# Reading a nanobody interface with thioredoxin

Target, a thioredoxin from the Terrabacteria group: MAIQYVDDESFKEQIKEGFVIVDFFSTTCVPCKAFSRILEELDAELPFINIVKVNTTDYPKLGKENRIFGVPTVQFYKDGEKKFEHVGVMEVEEIKEKITEFMY

Starting binder, a nanobody (VHH): QLQLVESGGGLVQPGGSLRLSCEASGSVSRILAMAWYRQAPGKQRELVAWITSGGSTKYADSVKGRFTISRDNAKNTVYLQMNSLRPEDTAIYYCAAYVIEGSTIAKHWGKGTPVTVSS

The predicted pose of the binder on its target:
Amino acid sequence: MAIQYVDDESFKEQIKEGFVIVDFFSTTCVPCKAFSRILEELDAELPFINIVKVNTTDYPKLGKENRIFGVPTVQFYKDGEKKFEHVGVMEVEEIKEKITEFMY
Amino acid sequence: QLQLVESGGGLVQPGGSLRLSCEASGSVSRILAMAWYRQAPGKQRELVAWITSGGSTKYADSVKGRFTISRDNAKNTVYLQMNSLRPEDTAIYYCAAYVIEGSTIAKHWGKGTPVTVSS
């Protein structure tokens, strides 16, 4: 299982090395539920992609520190460095396209 | 075209070891990750281990501590070292590669190599 939910400490550990997709979401966000299903589809198709989910309702400090002003927000990290950010839902094929641009 | 050729399967007693190899040839420069899957009789194909081009690895819980995935970049070859084999490891083992094709990612399969663990 490549989708992990994180807290303040585990977030830092998960993005530290390699390529990681981060989904910032909130508990009452309807588009976030749709995006979560899209990420499950992506994980099933590409199991080598690490996906981290951050609940900004439960961890508002993570939302503030990462300047999250809307949800869902997706970020790509490579070796601890943010490479890409998108506010809103992305479809699976759009995510794959961005993976090909930023993973290597 | 990318081609994947597995080797190293066979018959082994419980507790024994085997080393599977998967050699990639053709368009190898666009591989993002390689993986081993297995399919036991009457079951669905399942992921066993994967390794990215950057060297990150992961294993199914059922094989952790017994199996090791590695690669030799000079030979474009990925290995699966299988130790402490059990009868439930009996399966056809398939190599897979995840490759950039255009603006998307495609999955390629080898033909498989059978492994039988039996006394």
């Amino acid at each position: 299982m490549a989708i992990q939910y994180v807290d303040d400490e585990s977030f830092k550990e998960q993005i530290k090395e390699g390529f990681v997709i981060v989904d910032f979401f909130s508990t009452t966000c309807v588009p976030c539920k749709a995006f979560s299903r899209i990420l499950e589809e992506l994980d099933a198709e590409l199991p080598f992609i690490n996906i981290v989910k951050v609940n900004t309702t439960d961890y508002p400090k993570l939302g503030k520190e990462n300047r999250i002003f809307g949800v869902p927000t997706v970020q790509f990290y490579k070796d601890g460095e943010k490479k890409f950010e998108h506010v809103g839902v992305m479809e699976v094929e759009e995510i794959k396209e961005k993976i090909t641009e930023f993973m290597y | 075209q990318l081609q994947l050729v597995e080797s190293g399967g066979g018959l082994v007693q419980p507790g024994g070891s085997l080393r599977l190899s998967c050699e990639a040839s053709g368009s190898v420069s666009r591989i993002l990750a390689m993986a081993w899957y297995r399919q036991a009789p009457g079951k669905q194909r399942e992921l066993v281990a994967w390794i990215t081009s950057g060297g990150s690895t992961k294993y199914a819980d059922s094989v952790k501590g017994r199996f090791t995935i590695s690669r030799d970049n000079a030979k474009n070859t990925v290995y699966l070292q299988m130790n402490s084999l059990r009868p439930e490891d009996t399966a056809i083992y398939y190599c897979a590669a995840y490759v950039i094709e255009g603006s998307t990612i495609a999955k390629h399969w080898g033909k498989g190599t059978p492994v039988t663990v039996s006394s």

The site combines a hydrophobic target loop, Leu46, Pro47 and Phe48, with a helix bearing Lys96, Glu97, Ile99 and Thr100, followed by Met103 and Tyr104. Each chain is numbered sequentially, without an antibody scheme.

All structures and outcomes here come from computer prediction, and nothing has been measured. Each mutant is made from and compared with the baseline, the best design so far.

## 1. Y98S

Q: Binder Tyr98, in CDR3, lies against target Leu46, Pro47 and Phe48. How does serine compare?

A: It scores about level, so the baseline stays. Ser98 reaches only Phe48, and binder Ser53 stops packing against target Tyr104. A new hydrogen bond from binder Lys107 to the backbone of target Glu45 may compensate.

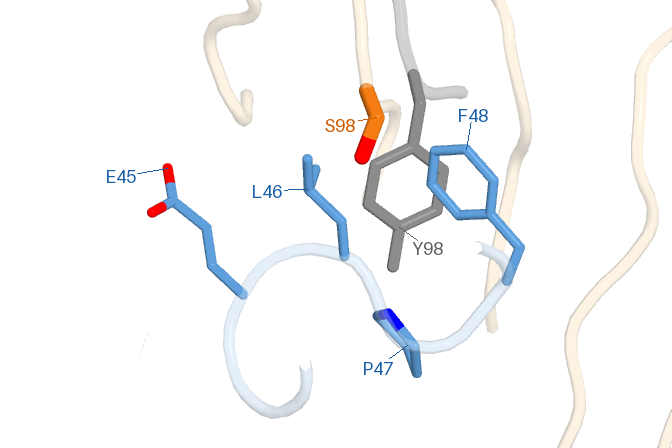
Y98S beside target Glu45, Leu46, Pro47 and Phe48, with the old side chain gray, the new one orange and the target blue. Throughout, dashed lines are the polar contacts of just the one model drawn; a bond that most other predictions lack is treated as absent in the text.

## 2. W50L, Y98V, I100W

Q: Binder Trp50 in CDR2 touches target Phe48, while in CDR3 Tyr98 covers the hydrophobic loop and Ile100 meets target Thr100. What if all three change?

A: The mutant scores far below the baseline and is dropped. No reliable pose emerges, so contacts cannot explain the loss.

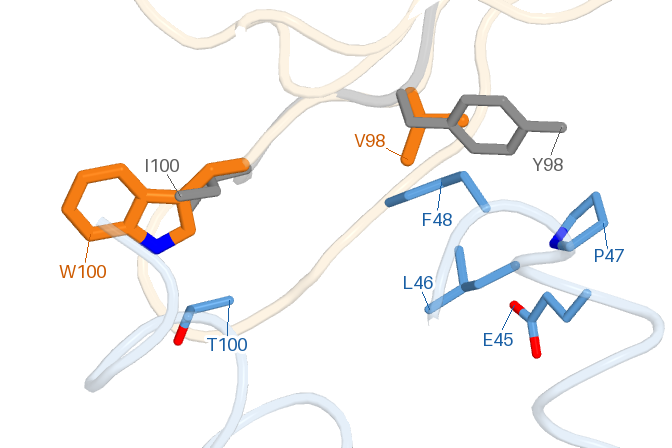
Y98V and I100W with target Leu46, Pro47, Phe48 and Thr100.

## 3. W50Y

Q: Binder Trp50 rests on target Phe48. What does tyrosine do there?

A: The replacement is computed to be favorable and joins the baseline. Tyr50 keeps Phe48 and adds target Pro47, suggesting that the smaller aromatic ring fits this loop more closely.

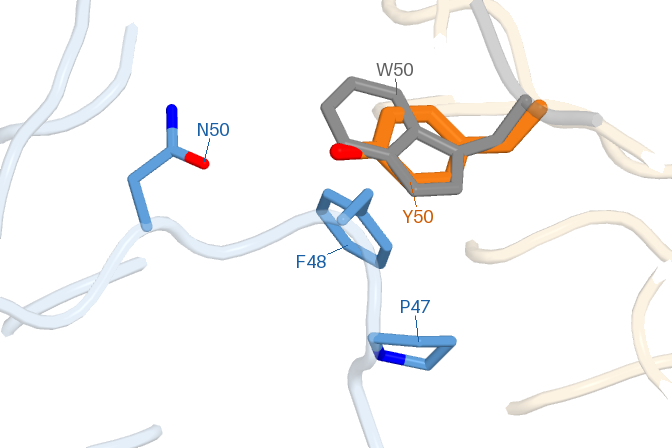
W50Y with target Pro47, Phe48 and Asn50.

## 4. A33G, I100Y, I105Y

Q: Binder Ala33 in CDR1 touches target Phe48. In CDR3, Ile100 meets target Thr100, and Ile105 meets target Leu46, Ile99 and Thr100. How do glycine and two tyrosines fare?

A: Together they are computed to be strongly unfavorable, and the baseline holds. The binder cannot be placed with confidence. The rings may crowd the helix, or glycine may loosen CDR1, but these effects cannot be separated.

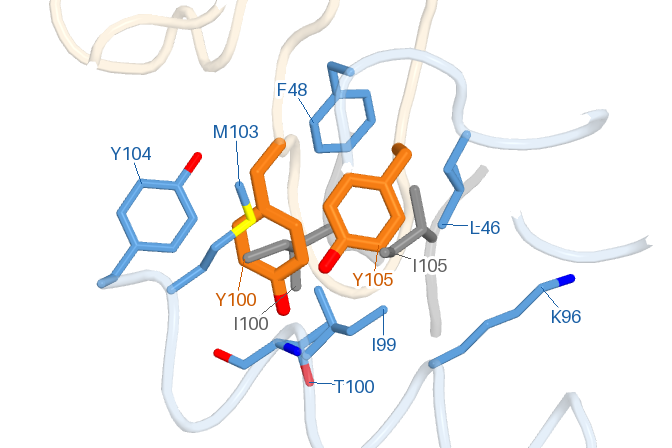
I100Y and I105Y with target Leu46, Phe48, Ile99, Thr100 and Tyr104.

## 5. S103N

Q: Binder Ser103, in CDR3, only grazes target Lys96, Glu97 and Thr100. What follows from asparagine?

A: The outcome is essentially unchanged, and serine stays. The longer Asn103 leans on target Glu97, a contact that seems to add little.

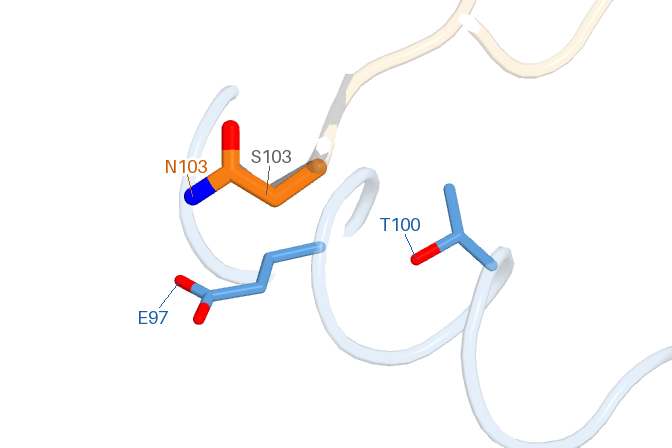
S103N with target Glu97 and Thr100.

## 6. A33Y

Q: Binder Ala33 sits against target Phe48. What happens with an aromatic side chain?

A: This mutant scores far below the baseline and is discarded. Its pose is uncertain, but tyrosine plausibly overfills a space suited to a methyl group.

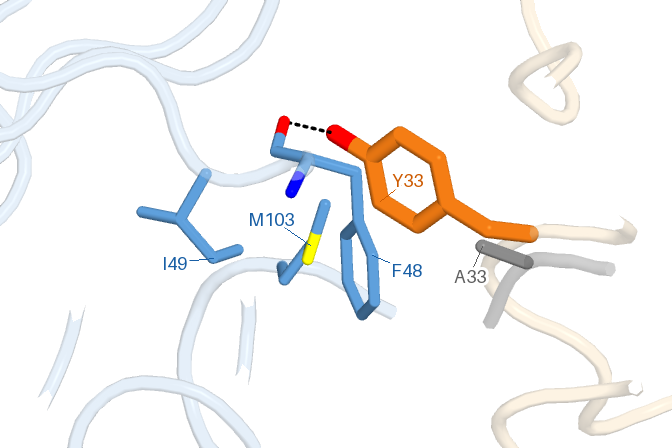
A33Y with target Phe48, Ile49 and Met103.

## 7. Y98F, S103T, I105L

Q: Binder Tyr98 covers the hydrophobic loop, Ser103 skims the helix, and Ile105 touches target Leu46, Ile99 and Thr100. How do three conservative replacements compare?

A: They score below the baseline and are not kept. Phe98 retains the loop contacts, Thr103 makes a backbone hydrogen bond to target Thr100, and Leu105 adds target Lys96. These contacts do not explain the decline.

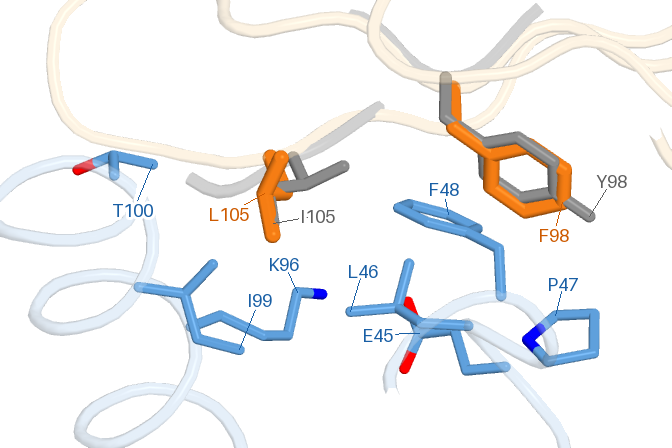
Y98F and I105L with target Leu46, Pro47, Phe48, Lys96, Ile99 and Thr100.

## 8. Y59A, Y98F, S103G

Q: Binder Tyr59 in CDR2 has no lasting target contact, Tyr98 covers the hydrophobic loop, and Ser103 skims the helix. What does trimming each one do?

A: The combination scores above the baseline, and all three replacements carry forward. Phe98 keeps the loop contacts, while Gly103 brushes target Glu97 and Thr100. Target Met1 now lies against binder Leu47 and Tyr50, and lightly against Ala59. The binder may sit more snugly, though this mutant cannot show which replacement matters.

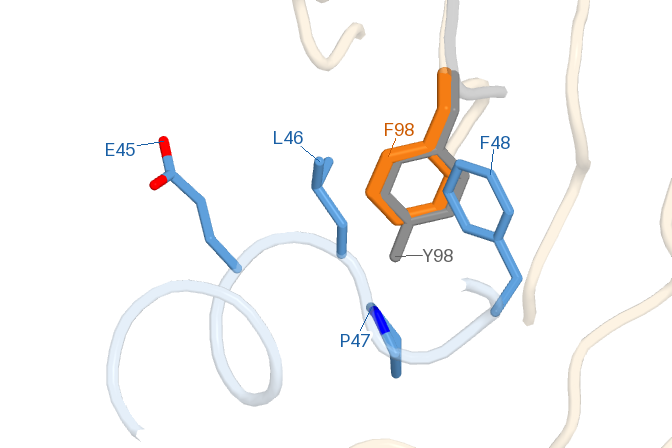
Y98F with target Glu45, Leu46, Pro47 and Phe48.

## 9. I31V

Q: Binder Ile31, in CDR1, makes no consistent contact with the target. What is the effect of valine?

A: It is computed to be roughly neutral and is not adopted. Val31 also lacks a steady partner, which probably explains why.

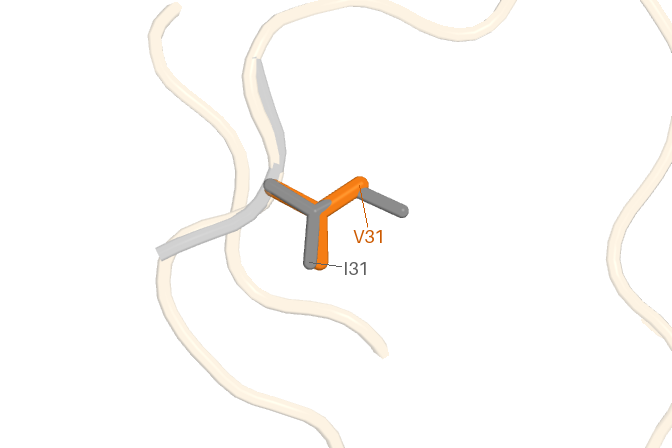
I31V, with no target residue near enough to draw.

## 10. S29F

Q: Binder Ser29, also in CDR1, has no regular target partner. How does a large hydrophobic ring fare?

A: Mutant and baseline score alike, so serine remains. Phe29 forms no stable contact and apparently lies outside the interface.

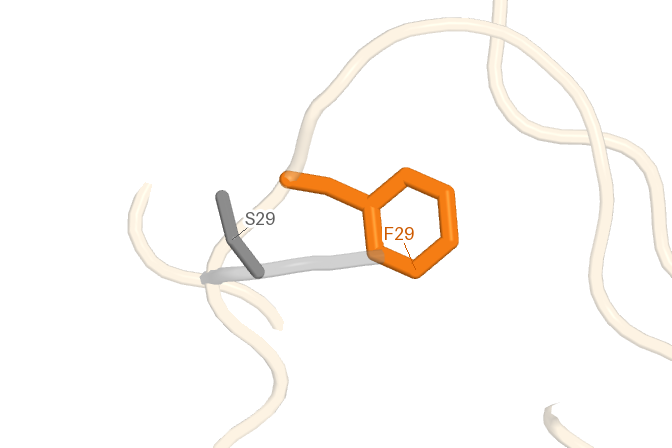
S29F, with the old binder laid onto the new pose and no target residue near enough to draw.

## 11. T52D

Q: Binder Thr52, in CDR2, touches target Phe48. What does a negative charge do here?

A: Little changes, and the baseline stands. Asp52 has no steady hold on the target, which suggests that threonine's contact contributes little.

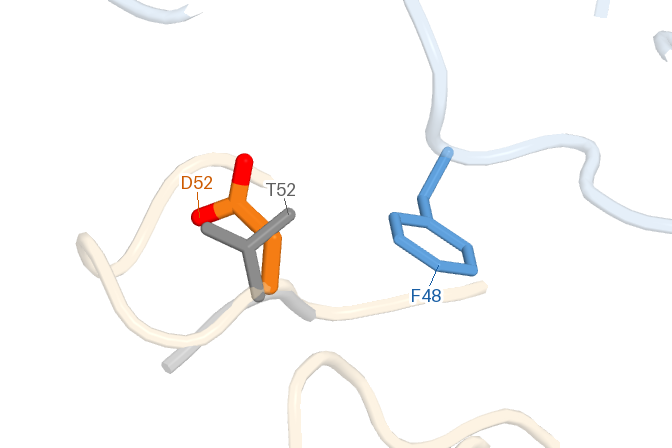
T52D with target Phe48.

## 12. A33I

Q: Binder Ala33 contacts target Phe48. How does a branched aliphatic side chain compare?

A: Isoleucine scores far below alanine and is rejected. It still touches Phe48, but binder Leu32 loses that ring, and binder Leu47 and Tyr50 lose target Met1. The added bulk probably wedges the surfaces apart.

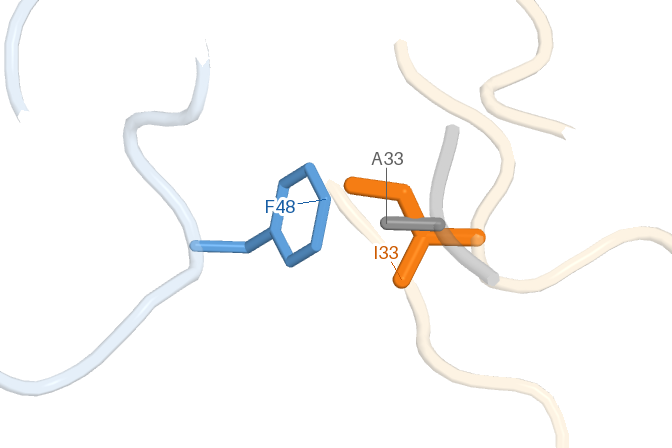
A33I with target Phe48.

## 13. A33L

Q: Leucine branches farther from the backbone than isoleucine. What if it replaces binder Ala33 against target Phe48?

A: It too is computed to be strongly unfavorable, so alanine stays. Leu33 meets Phe48, but binder Thr52 no longer does, and the same contacts with target Met1 disappear. Size seems to matter more than branching.

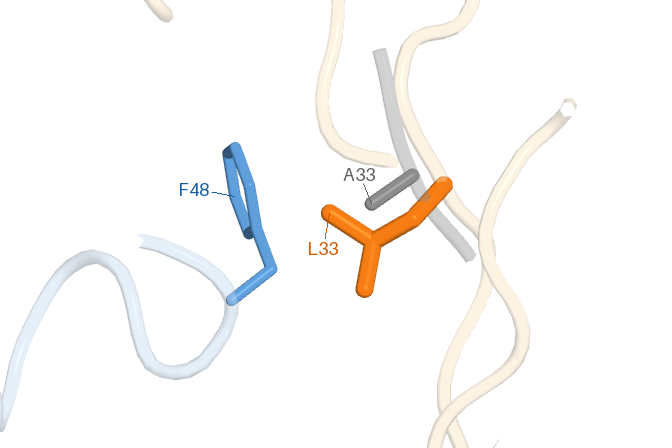
A33L with target Phe48.

## 14. I31L, Y50F, T104P

Q: Binder Ile31 has no steady partner, and Tyr50 touches target Met1, Pro47 and Phe48. Thr104 in CDR3 grazes target Glu93, Lys96, Glu97 and Thr100. What comes of replacing all three?

A: The mutant scores below the baseline and is set aside. Leu31 stays unengaged, Phe50 keeps tyrosine's partners, and Pro104 grazes only Thr100. Binder Thr52 loses target Phe48, and binder Ile105 loses target Ile99. Proline may distort CDR3, or the missing hydroxyl may matter, but neither is tested alone.

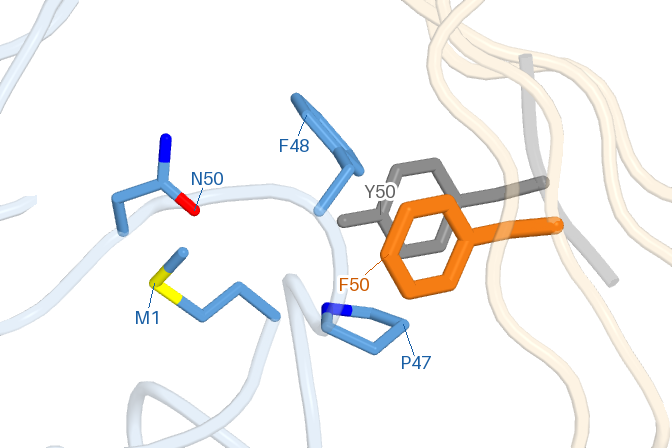
Y50F with target Met1, Pro47, Phe48 and Asn50.

## 15. L32M

Q: Binder Leu32, in CDR1, lies against target Phe48 and Tyr104. How does methionine fare?

A: It scores above leucine and enters the baseline. Met32 keeps both aromatic partners. In CDR3, Ile100 gains target Tyr104, Ile105 gains target Lys96, and the Gly103 backbone hydrogen-bonds to target Thr100. The flexible, unbranched methionine may let CDR3 settle closer to the helix.

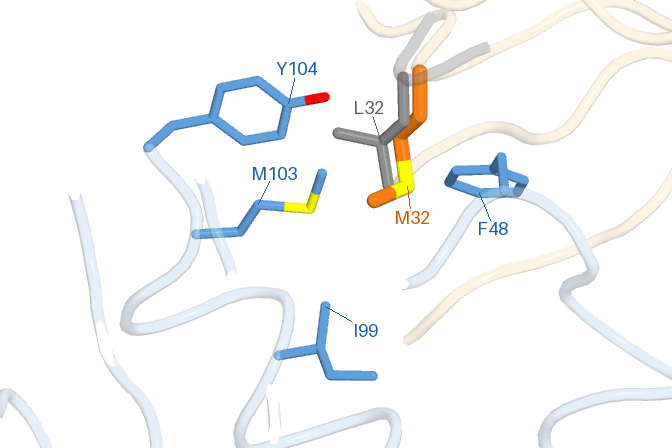
L32M with target Phe48, Ile99, Met103 and Tyr104.

## 16. Y50L, T52N, F98E

Q: Binder Tyr50 touches target Pro47 and Phe48, Thr52 touches Phe48, and Phe98 spans the hydrophobic loop. What do leucine, asparagine and glutamate bring?

A: The set is computed to be unfavorable and is dropped. The pose shifts, and Glu98 retains only Phe48. Leu50 adds target Met1, while Asn52 hydrogen-bonds to target Asn50 and the Phe48 backbone. Among other changes, binder Met32 trades target Tyr104 for Met103, and binder Ile105 loses its backbone hydrogen bond to target Lys96. A charge beside the nonpolar loop may cost more than the new bonds return, though that is not isolated.

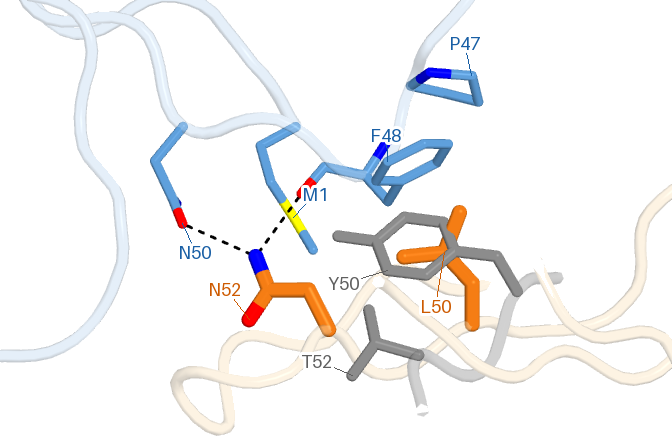
Y50L and T52N with target Met1, Pro47, Phe48 and Asn50.

## 17. F98Y

Q: Binder Phe98 rests on target Leu46, Pro47 and Phe48. What happens when the hydroxyl returns?

A: Tyrosine scores below phenylalanine, which stays. The ring keeps its partners and binder Ser53 gains a hydrogen bond to target Tyr104, so the contacts offer no explanation. Burying a hydroxyl may carry a cost that offsets the ring's packing, which would also fit the earlier tie between tyrosine and serine.

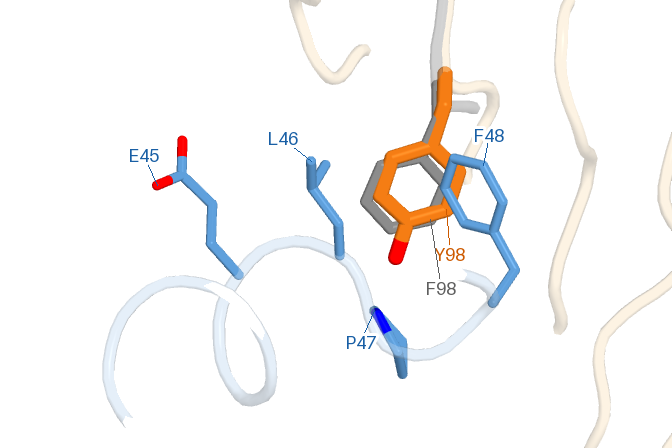
F98Y with target Glu45, Leu46, Pro47 and Phe48.

## 18. Y50E, F98Y, I105Y

Q: Binder Tyr50 and Phe98 cover the hydrophobic loop. Binder Ile105 touches target Leu46, Lys96, Ile99 and Thr100, and its backbone bonds to Lys96. How do glutamate and two tyrosines compare?

A: They score far below the baseline, which is retained. No trustworthy pose is found. F98Y is unfavorable alone, and charge at position 50 or bulk at 105 may deepen the loss.

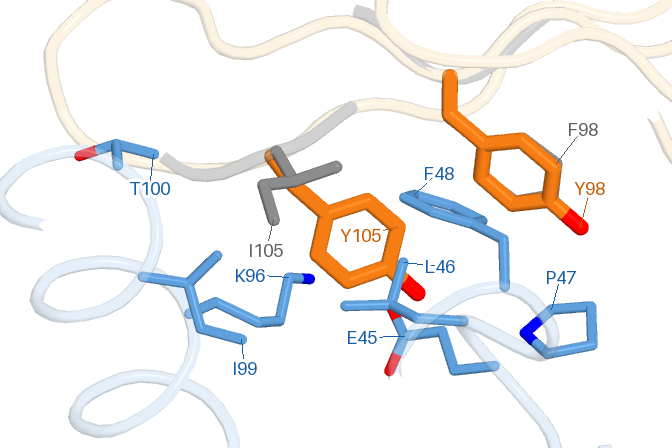
I105Y and F98Y, with the mutant laid onto the earlier design's pose, beside target Leu46, Pro47, Phe48, Lys96, Ile99 and Thr100.

## The resulting design

The best design overall: QLQLVESGGGLVQPGGSLRLSCEASGSVSRIMAMAWYRQAPGKQRELVAYITSGGSTKAADSVKGRFTISRDNAKNTVYLQMNSLRPEDTAIYYCAAFVIEGGTIAKHWGKGTPVTVSS

It carries L32M, W50Y, Y59A, Y98F and S103G. It scores far above the starting nanobody, and its interface is predicted with confidence.

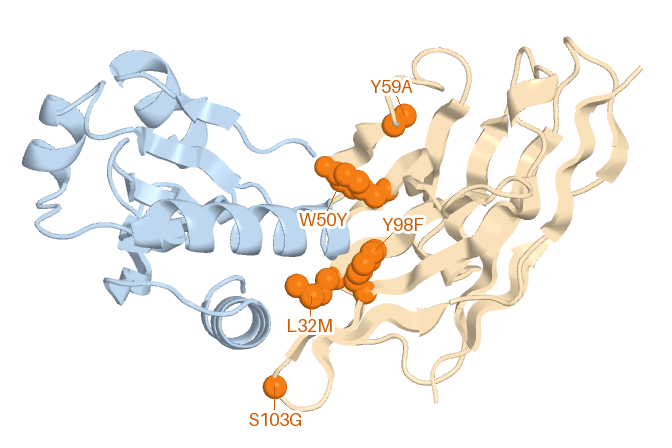
The whole final complex, with the target pale blue, the binder pale orange and side chains that differ from the start as orange spheres.

## What this target wants

The predictions favor a close, largely nonpolar fit around target Phe48, built from binder Met32, Ala33, Tyr50 and Phe98. Single replacements support flexible methionine over leucine at 32, tyrosine over tryptophan at 50, and phenylalanine over tyrosine at 98. Position 33 needs to stay small, since tyrosine, isoleucine and leucine are each computed to be strongly unfavorable.

Along the target helix, the favored design uses aliphatic binder Ile100 and Ile105, with backbone hydrogen bonds from Gly103 to target Thr100 and from Ile105 to target Lys96. Aromatic rings at binder 100 or 105 and glutamate at 50 or 98 look best avoided, although that evidence comes only from combined replacements. The single replacements tried at binder 29, 31, 52 and 103 make little difference. Added contacts or hydrogen bonds do not guarantee a gain, and the predictions chiefly favor side chains sized to fit around the target's hydrophobic loop.